Nanobody variants against a sigma-70 region 2 domain protein

The target is an RNA polymerase sigma-70 region 2 domain-containing protein from the Parcubacteria group.

Target sequence: MSSFDENNISERKLVREAAVNQTARQQLRKELLPYVVRATKEFMQSRDISKHRERELVEVGMASFNRIFNIYLKNSGDRDDEEGHFYAYYIWWMRQAIVAYLK

Starting nanobody, numbered sequentially along the chain: QVQLVESGGGLVQAGGSLRLSCAASGSINSNTASGWYRQAPGKQRELVAAIIGNRHIYYADSVKGRFTISRDNAKNTVYLQMNSLKPGDTAVYYCNLLQVLPLGVGAYWGQGTQVTVSS

All structures and binding effects here are computed predictions, not measurements.

Variant 1. Versus the starting design, G53→L with V105→A is predicted to bind far worse. In the starting binder, G53 in CDR2 grazes target G84, and V105 in CDR3 rests against target A39. The variant cannot be placed reliably on the target. Leucine may crowd a tight spot, or alanine may give up useful nonpolar surface. The starting design remains the current lead.

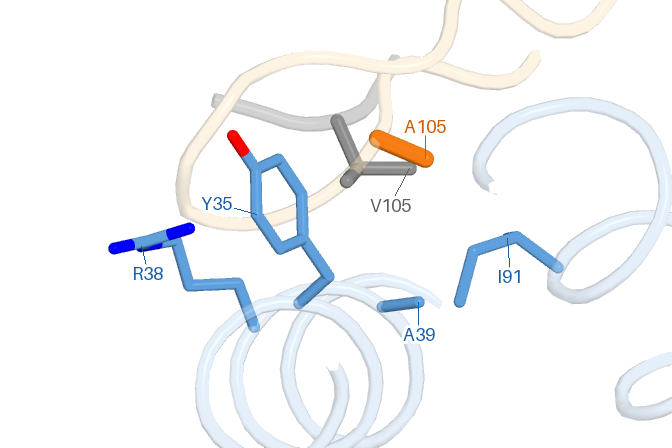
V105→A near target Y35, R38, A39 and I91, with the variant overlaid on the earlier pose, the old side chain gray, the new one orange and target residues blue. Only one of the repeated predictions is pictured each time, with dashes for its possible hydrogen bonds; the description keeps to bonds found in a majority of the models.

Variant 2. After I52→Y and L98→Y, the binder is expected to hold the target far more loosely than the current lead does. I52 in CDR2 lies against target Y89, W92 and W93, while L98 in CDR3 meets target I91, W92 and R95. No dependable binding geometry emerges. These aliphatic side chains flank the same tryptophan, and larger, rigid rings may not fit there. Neither change is kept.

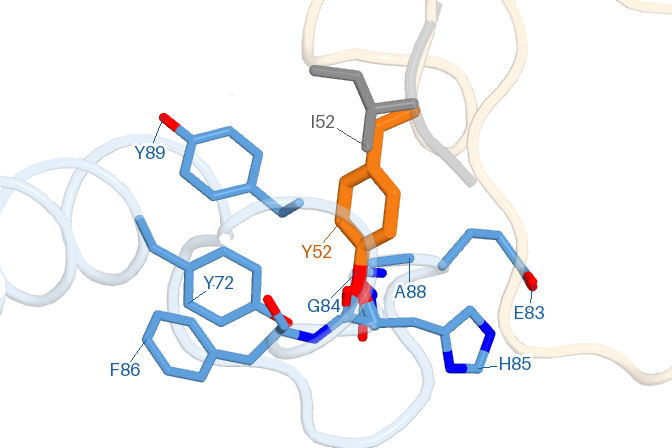
I52→Y with target Y72, E83, G84, H85, F86, A88 and Y89.

Variant 3. A33→F with Y58→Q gives a large predicted regression from the current lead. A33 in CDR1 sits against target W92, and Y58 in CDR2 against target W93. The new complex is too uncertain to read contacts from. Phenylalanine may overfill the space beside W92, while glutamine removes an aromatic partner for W93. Both changes are dropped.

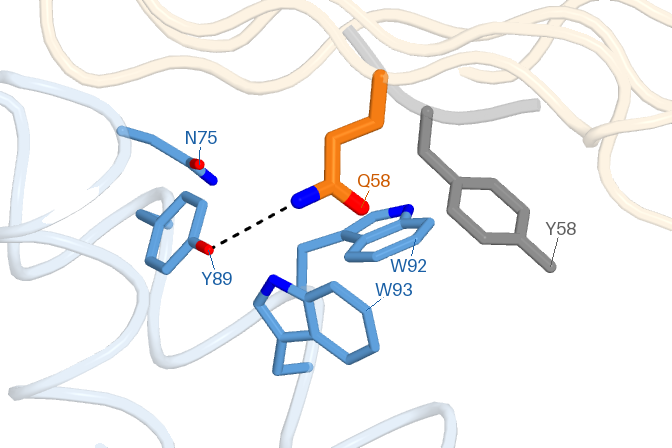
Y58→Q with target N75, Y89, W92 and W93.

Variant 4. Against the target, N31→L with A33→V makes for a worse binder in the prediction. In CDR1, leucine keeps N31's contact with target F4 and adds G84, but cannot make its hydrogen bond to target H85. Valine touches target A88 as well as W92. Around them, framework Y37 leaves W92, framework L47 shifts from W93 to W92, and I52 loses W93. Disturbed packing around the target's tryptophans may outweigh the gains, which include a hydrogen bond from binder S30 to target E82. The current lead stands.

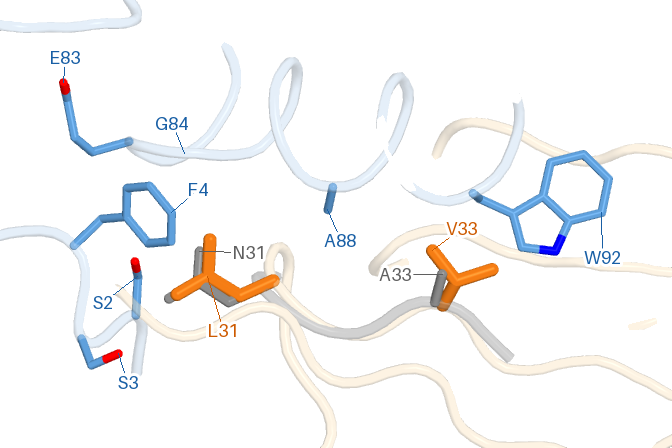
N31→L and A33→V with target S2, S3, F4, E83, G84, A88 and W92.

Variant 5. When H56→R and L98→K are applied, binding should weaken greatly. H56 in CDR2 nestles among target Y72, N75, S76 and Y89, and L98 covers target I91, W92 and R95. The model finds no credible placement for the variant. Arginine replaces a compact ring with a long charged chain, and lysine brings positive charge to a largely nonpolar patch beside R95. Either could be responsible, and neither is kept.

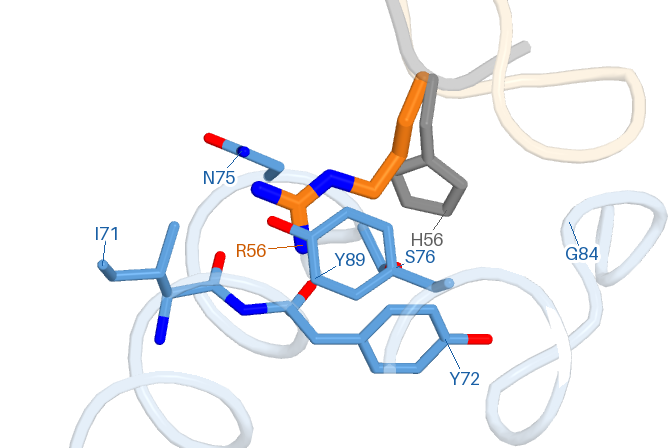
H56→R, overlaid on the earlier pose, with target I71, Y72, N75, S76, G84 and Y89.

Variant 6. Versus the current lead, V100→L with P102→F is predicted to bind worse. In CDR3, V100 fits among target Y35, Y87, A88 and I91, whereas leucine retains only Y87 and A88. P102 touches target F4 and hydrogen-bonds to R38 through its backbone, but phenylalanine makes no lasting contact. Binder N31 also loses its bond to target H85. The larger side chains appear to seat the loop less well, and both are discarded.

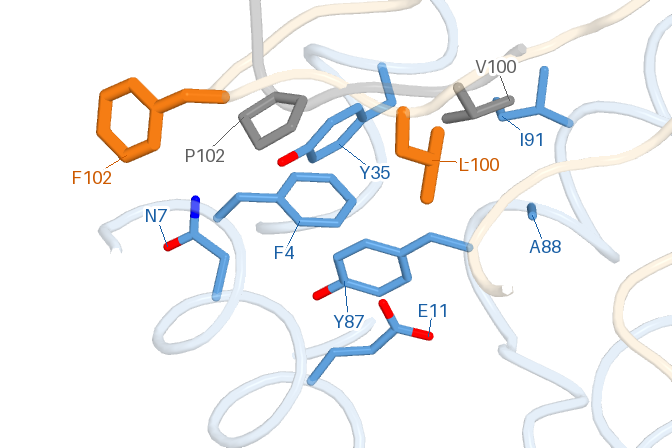
V100→L and P102→F with target F4, N7, E11, Y35, Y87, A88 and I91.

Variant 7. After G53→E and L103→I, the modelled hold on the target is far looser than the current lead's. G53 only brushes target G84, and L103 in CDR3 only brushes target R38. The variant has no trustworthy bound arrangement. Glutamate could be repelled by nearby target E83, but the poor result with leucine in variant 1 also fits a need for glycine's small size or flexibility. Neither variant isolates position 53. The current lead is unchanged.

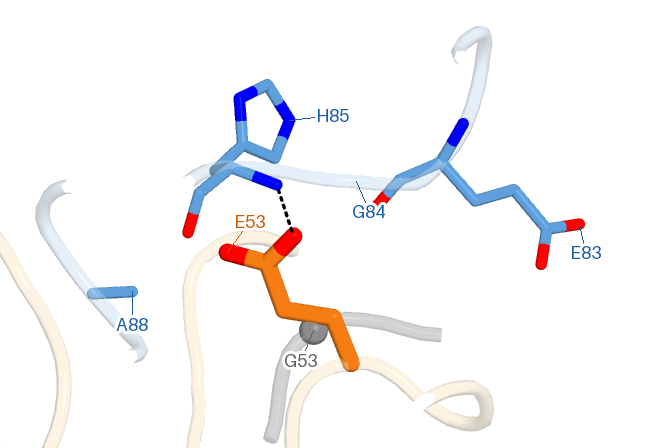
G53→E with target E83, G84, H85 and A88.

Variant 8. Y58→D with L98→I is a predicted regression from the current lead. Aspartate still touches target W93, though it offers far less nonpolar surface than tyrosine. Isoleucine keeps target W92 and R95 but loses I91, perhaps because it branches closer to the backbone than leucine. Binder L47 gains contact with target W92, apparently without compensating. Neither change goes forward.

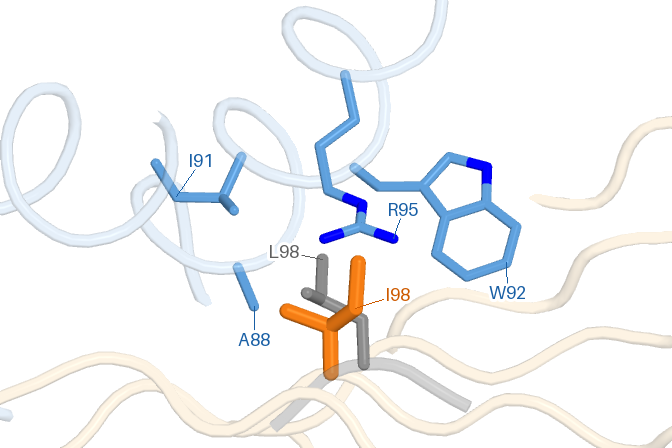
L98→I with target A88, I91, W92 and R95.

Variant 9. Against the target, G106→S leaves predicted binding about the same. G106 in CDR3 has no persistent contact, and serine only skims target E42. Binder L101 picks up target F4, while N31 loses its hydrogen bond to target H85. This peripheral position seems to accept a small polar group without benefiting from it. The current lead keeps its glycine.

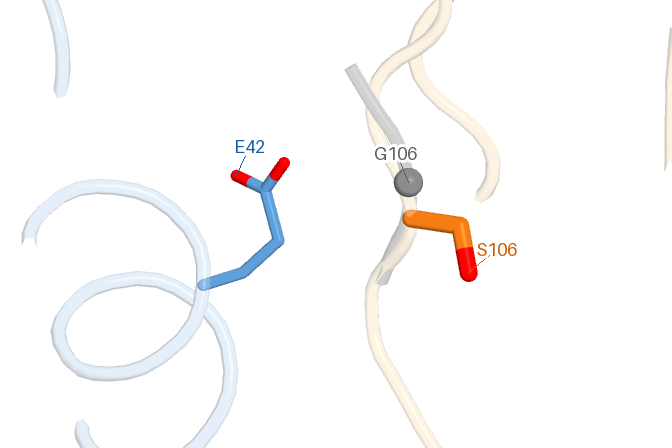
G106→S with target E42.

Variant 10. When L98→F is applied, binding should weaken. Phenylalanine keeps target I91 and R95 but loses W92. Framework Y37 loses both its contact with W92 and its hydrogen bond to target Q96, and N31 no longer bonds to target H85. Binder L47 and Y58 gain contact with W92, and R55 with target E82. This single change suggests that leucine's shape matters beyond its hydrophobicity, which agrees with the paired tyrosine, lysine and isoleucine results. L98 stays.

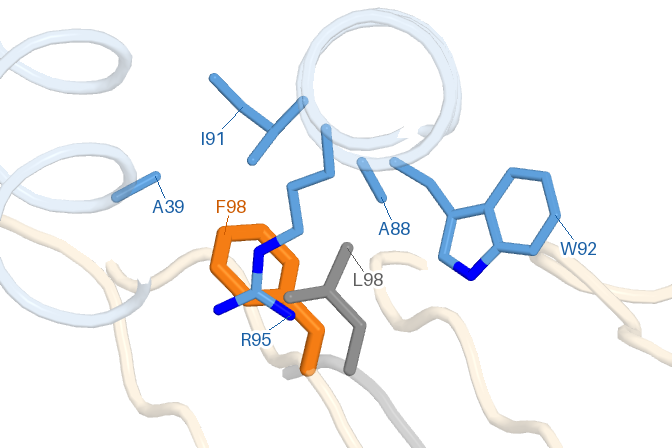
L98→F with target A39, A88, I91, W92 and R95.

Variant 11. Versus the current lead, G104→S is predicted to bind better. This CDR3 position only grazes target R38, before and after. Binder L101 gains contact with target F4, while R55 in CDR2 loses its salt bridge to target D81. These contacts do not explain the improvement, since the F4 contact also appears in variant 9. Serine may help by restricting the loop's flexibility. The variant becomes the current lead.

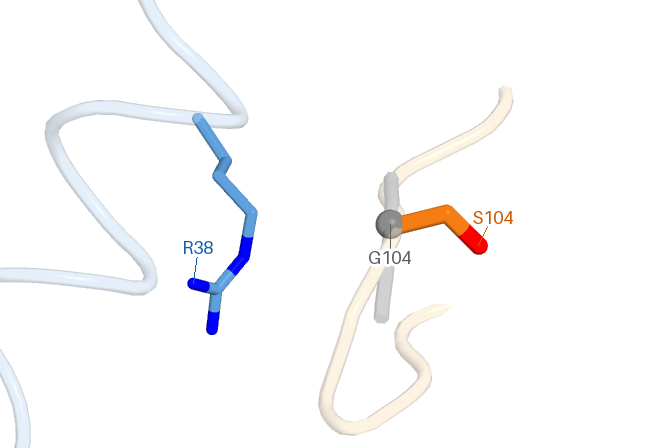
G104→S with target R38.

Variant 12. After A33→V and P102→I, the binder is expected to hold on more loosely than the current lead does. Valine again adds target A88 to W92. Isoleucine keeps proline's contact with target N7 and adds S3, but loses F4 and the backbone bond to R38. Binder N31 leaves target H85, and Y58 gains target W92 as Y37 loses it. Y37 also loses W92 in variant 4, hinting that valine at 33 disturbs that packing. Both changes are dropped.

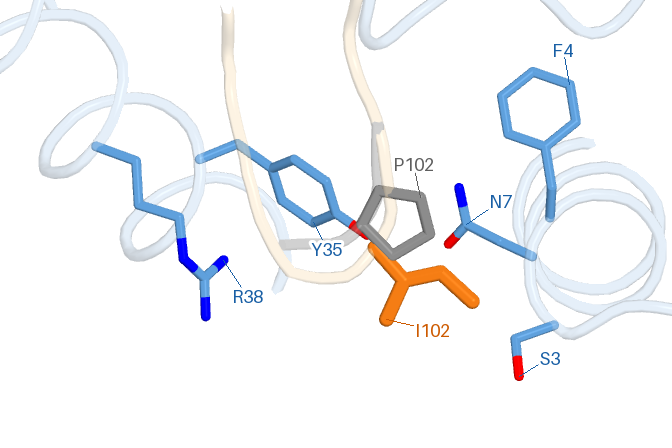
P102→I with target S3, F4, N7, Y35 and R38.

Variant 13. G35→F with N96→F registers as a predicted regression from the current lead. At 35 in CDR1, phenylalanine turns a glancing contact with target W92 into a full one. At 96 in CDR3, it abandons asparagine's contact with W92 and merely skims target R95. Binder A33 and Y37 also lose W92, and N31 loses its bond to target H85. Although Y58 gains W92 and a hydrogen bond to target Y89, the added rings seem to displace a better fit. Neither is retained.

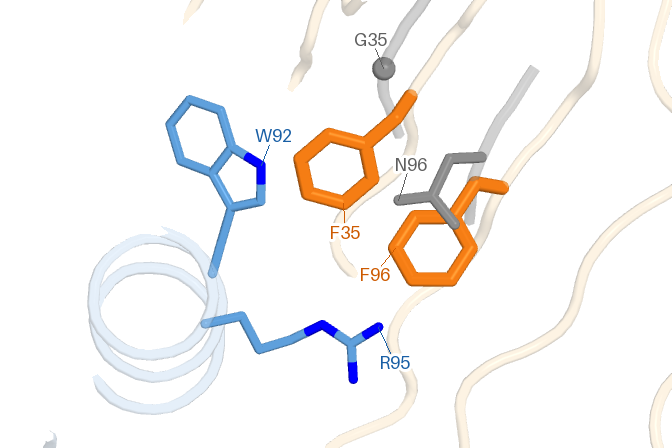
G35→F and N96→F with target W92 and R95.

Variant 14. Against the target, N31→T with P102→Q makes for a binder of about the same predicted strength. Threonine trades target F4 and H85, including the hydrogen bond, for G84. Glutamine loses target F4 and N7 but preserves the backbone bond to R38. Binder L101 also leaves F4. New contacts may offset these losses: binder I52 bonds to target H85 through the backbone, H56 touches H85, and S30 reaches target E82. The current lead stands.

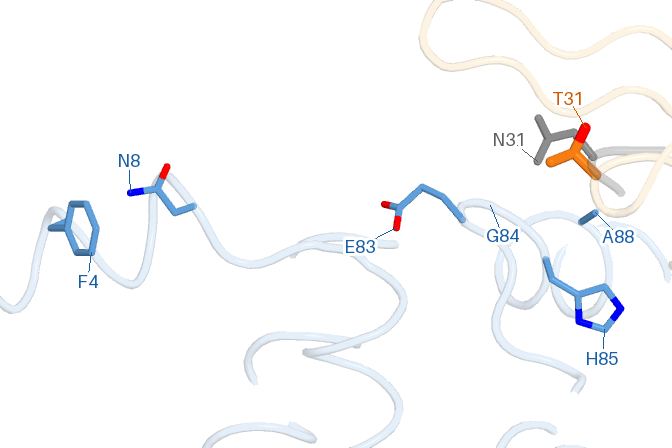
N31→T with target F4, N8, E83, G84, H85 and A88.

Variant 15. When V100→F is applied, binding should weaken sharply. Valine occupies the site formed by target Y35, Y87, A88 and I91, and with phenylalanine no reliable complex is obtained. Here the change stands alone. Together with leucine's reduced contacts in variant 6, it suggests a pocket with little room beyond valine. V100 stays.

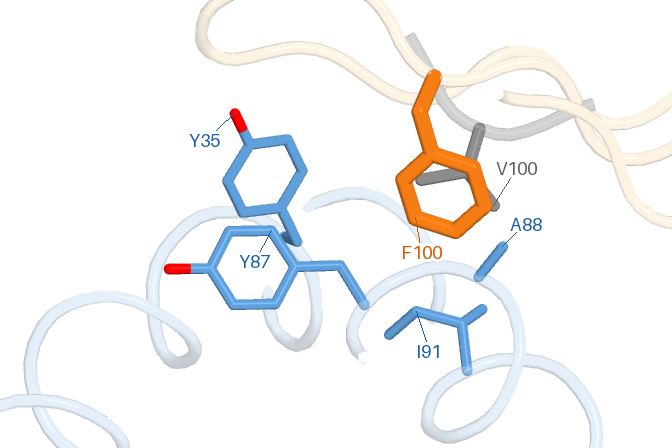
V100→F with target Y35, Y87, A88 and I91.

Variant 16. Versus the current lead, S34→G with A107→S is predicted to bind better. Position 34 in CDR1 only brushes target W92 either way. In CDR3, A107 skims target E42 and R95, whereas serine hydrogen-bonds to R95, as binder N96 now does too. I52 gains target A88 and L103 gains a backbone bond to target Y35, while V100 loses target I91 and P102 loses its bond to R38. Polar partners for R95 plausibly help, but the two changes cannot be credited separately. Both join G104→S in the current lead.

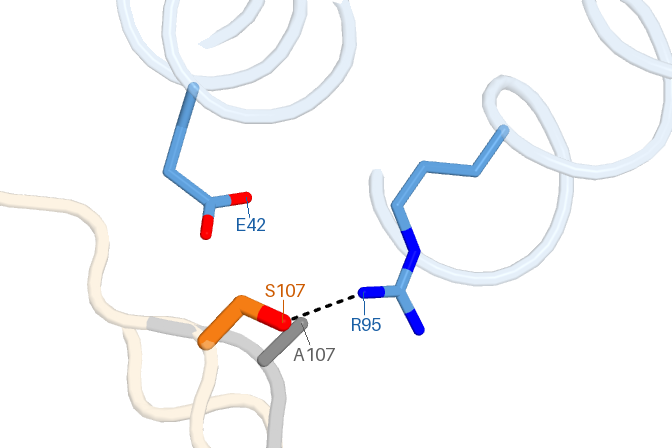
A107→S with target E42 and R95.

Variant 17. After L103→F and S104→Y, the modelled hold is about as tight as the current lead's. Position 103 keeps its backbone bond to target R38 but loses the one to Y35, and tyrosine at 104 only grazes R38. Binder R55 regains its salt bridge to target D81, while N31 and L101 leave target F4 and S30 leaves E83. This stretch of CDR3 seems to have room for rings but little use for them. Neither change is adopted.

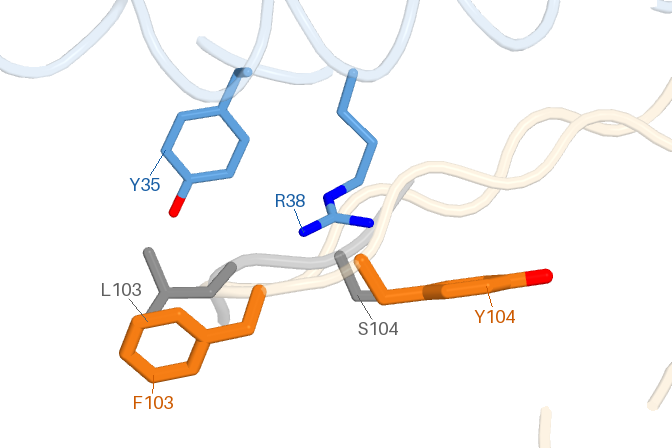
L103→F and S104→Y with target Y35 and R38.

Variant 18. N29→G with R55→F shows essentially no predicted difference from the current lead. Glycine gives up the contact that N29 in CDR1 makes with target F4, and N31 loses both F4 and a hydrogen bond to target N8. Phenylalanine removes the positive charge that R55 holds near target R79 and settles against S76 and R79. Relief of that repulsion may balance the CDR1 losses, or both effects may be small. The current lead is retained.

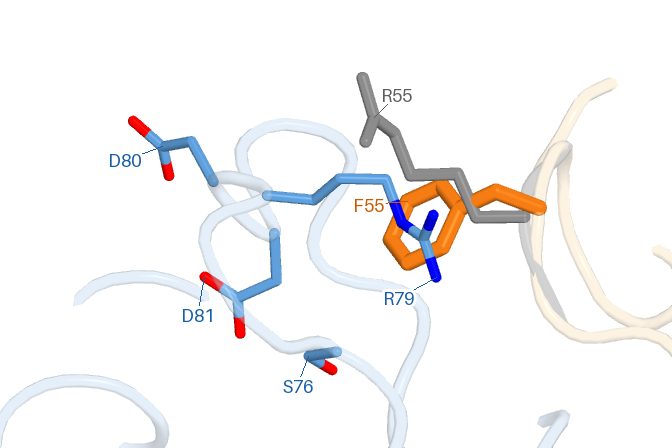
R55→F with target S76, R79, D80 and D81.

The best design overall is variant 16, which carries S34→G, G104→S and A107→S and is predicted to bind far better than the start, with a confidently modelled interface.

Final sequence: QVQLVESGGGLVQAGGSLRLSCAASGSINSNTAGGWYRQAPGKQRELVAAIIGNRHIYYADSVKGRFTISRDNAKNTVYLQMNSLKPGDTAVYYCNLLQVLPLSVGSYWGQGTQVTVSS

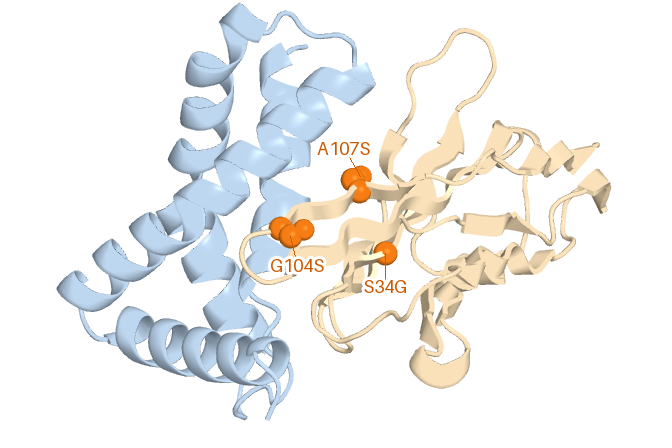
The whole final complex, with the target pale blue, the binder pale orange and the side chains that differ from the start as orange spheres.

The predictions favor a close fit around target W92 and W93. Binder A33, Y37, A50, I52, N96 and L98 surround W92, with Y37 also bonding to target Q96, while L47, I52 and Y58 cover W93. The preferred arrangement keeps small residues at binder positions 33 and 35, isoleucine at 52, leucine at 98 and an aromatic ring at 58. On either side, binder V100 suits the site at target Y35, Y87 and A88, and H56 sits among target Y72, N75, S76, H85 and Y89. Single changes support L98 and V100, whereas the other preferences rest on paired changes or contacts alone.

At the rim, the predictions favor small polar side chains in CDR3: serine at 104 and, alongside glycine at 34, serine at 107, which joins N96 in bonding to target R95. The CDR3 backbone supplies bonds to target Y35 and R38. Binder positions 29, 31, 55, 102 to 104 and 106 tolerate some substitutions, and the salt bridge to target D81 appears dispensable. The changes to avoid, on these predictions, are added bulk around target W92 or at binder 100, charge at binder 56, 58 or 98, and large replacements for binder G53.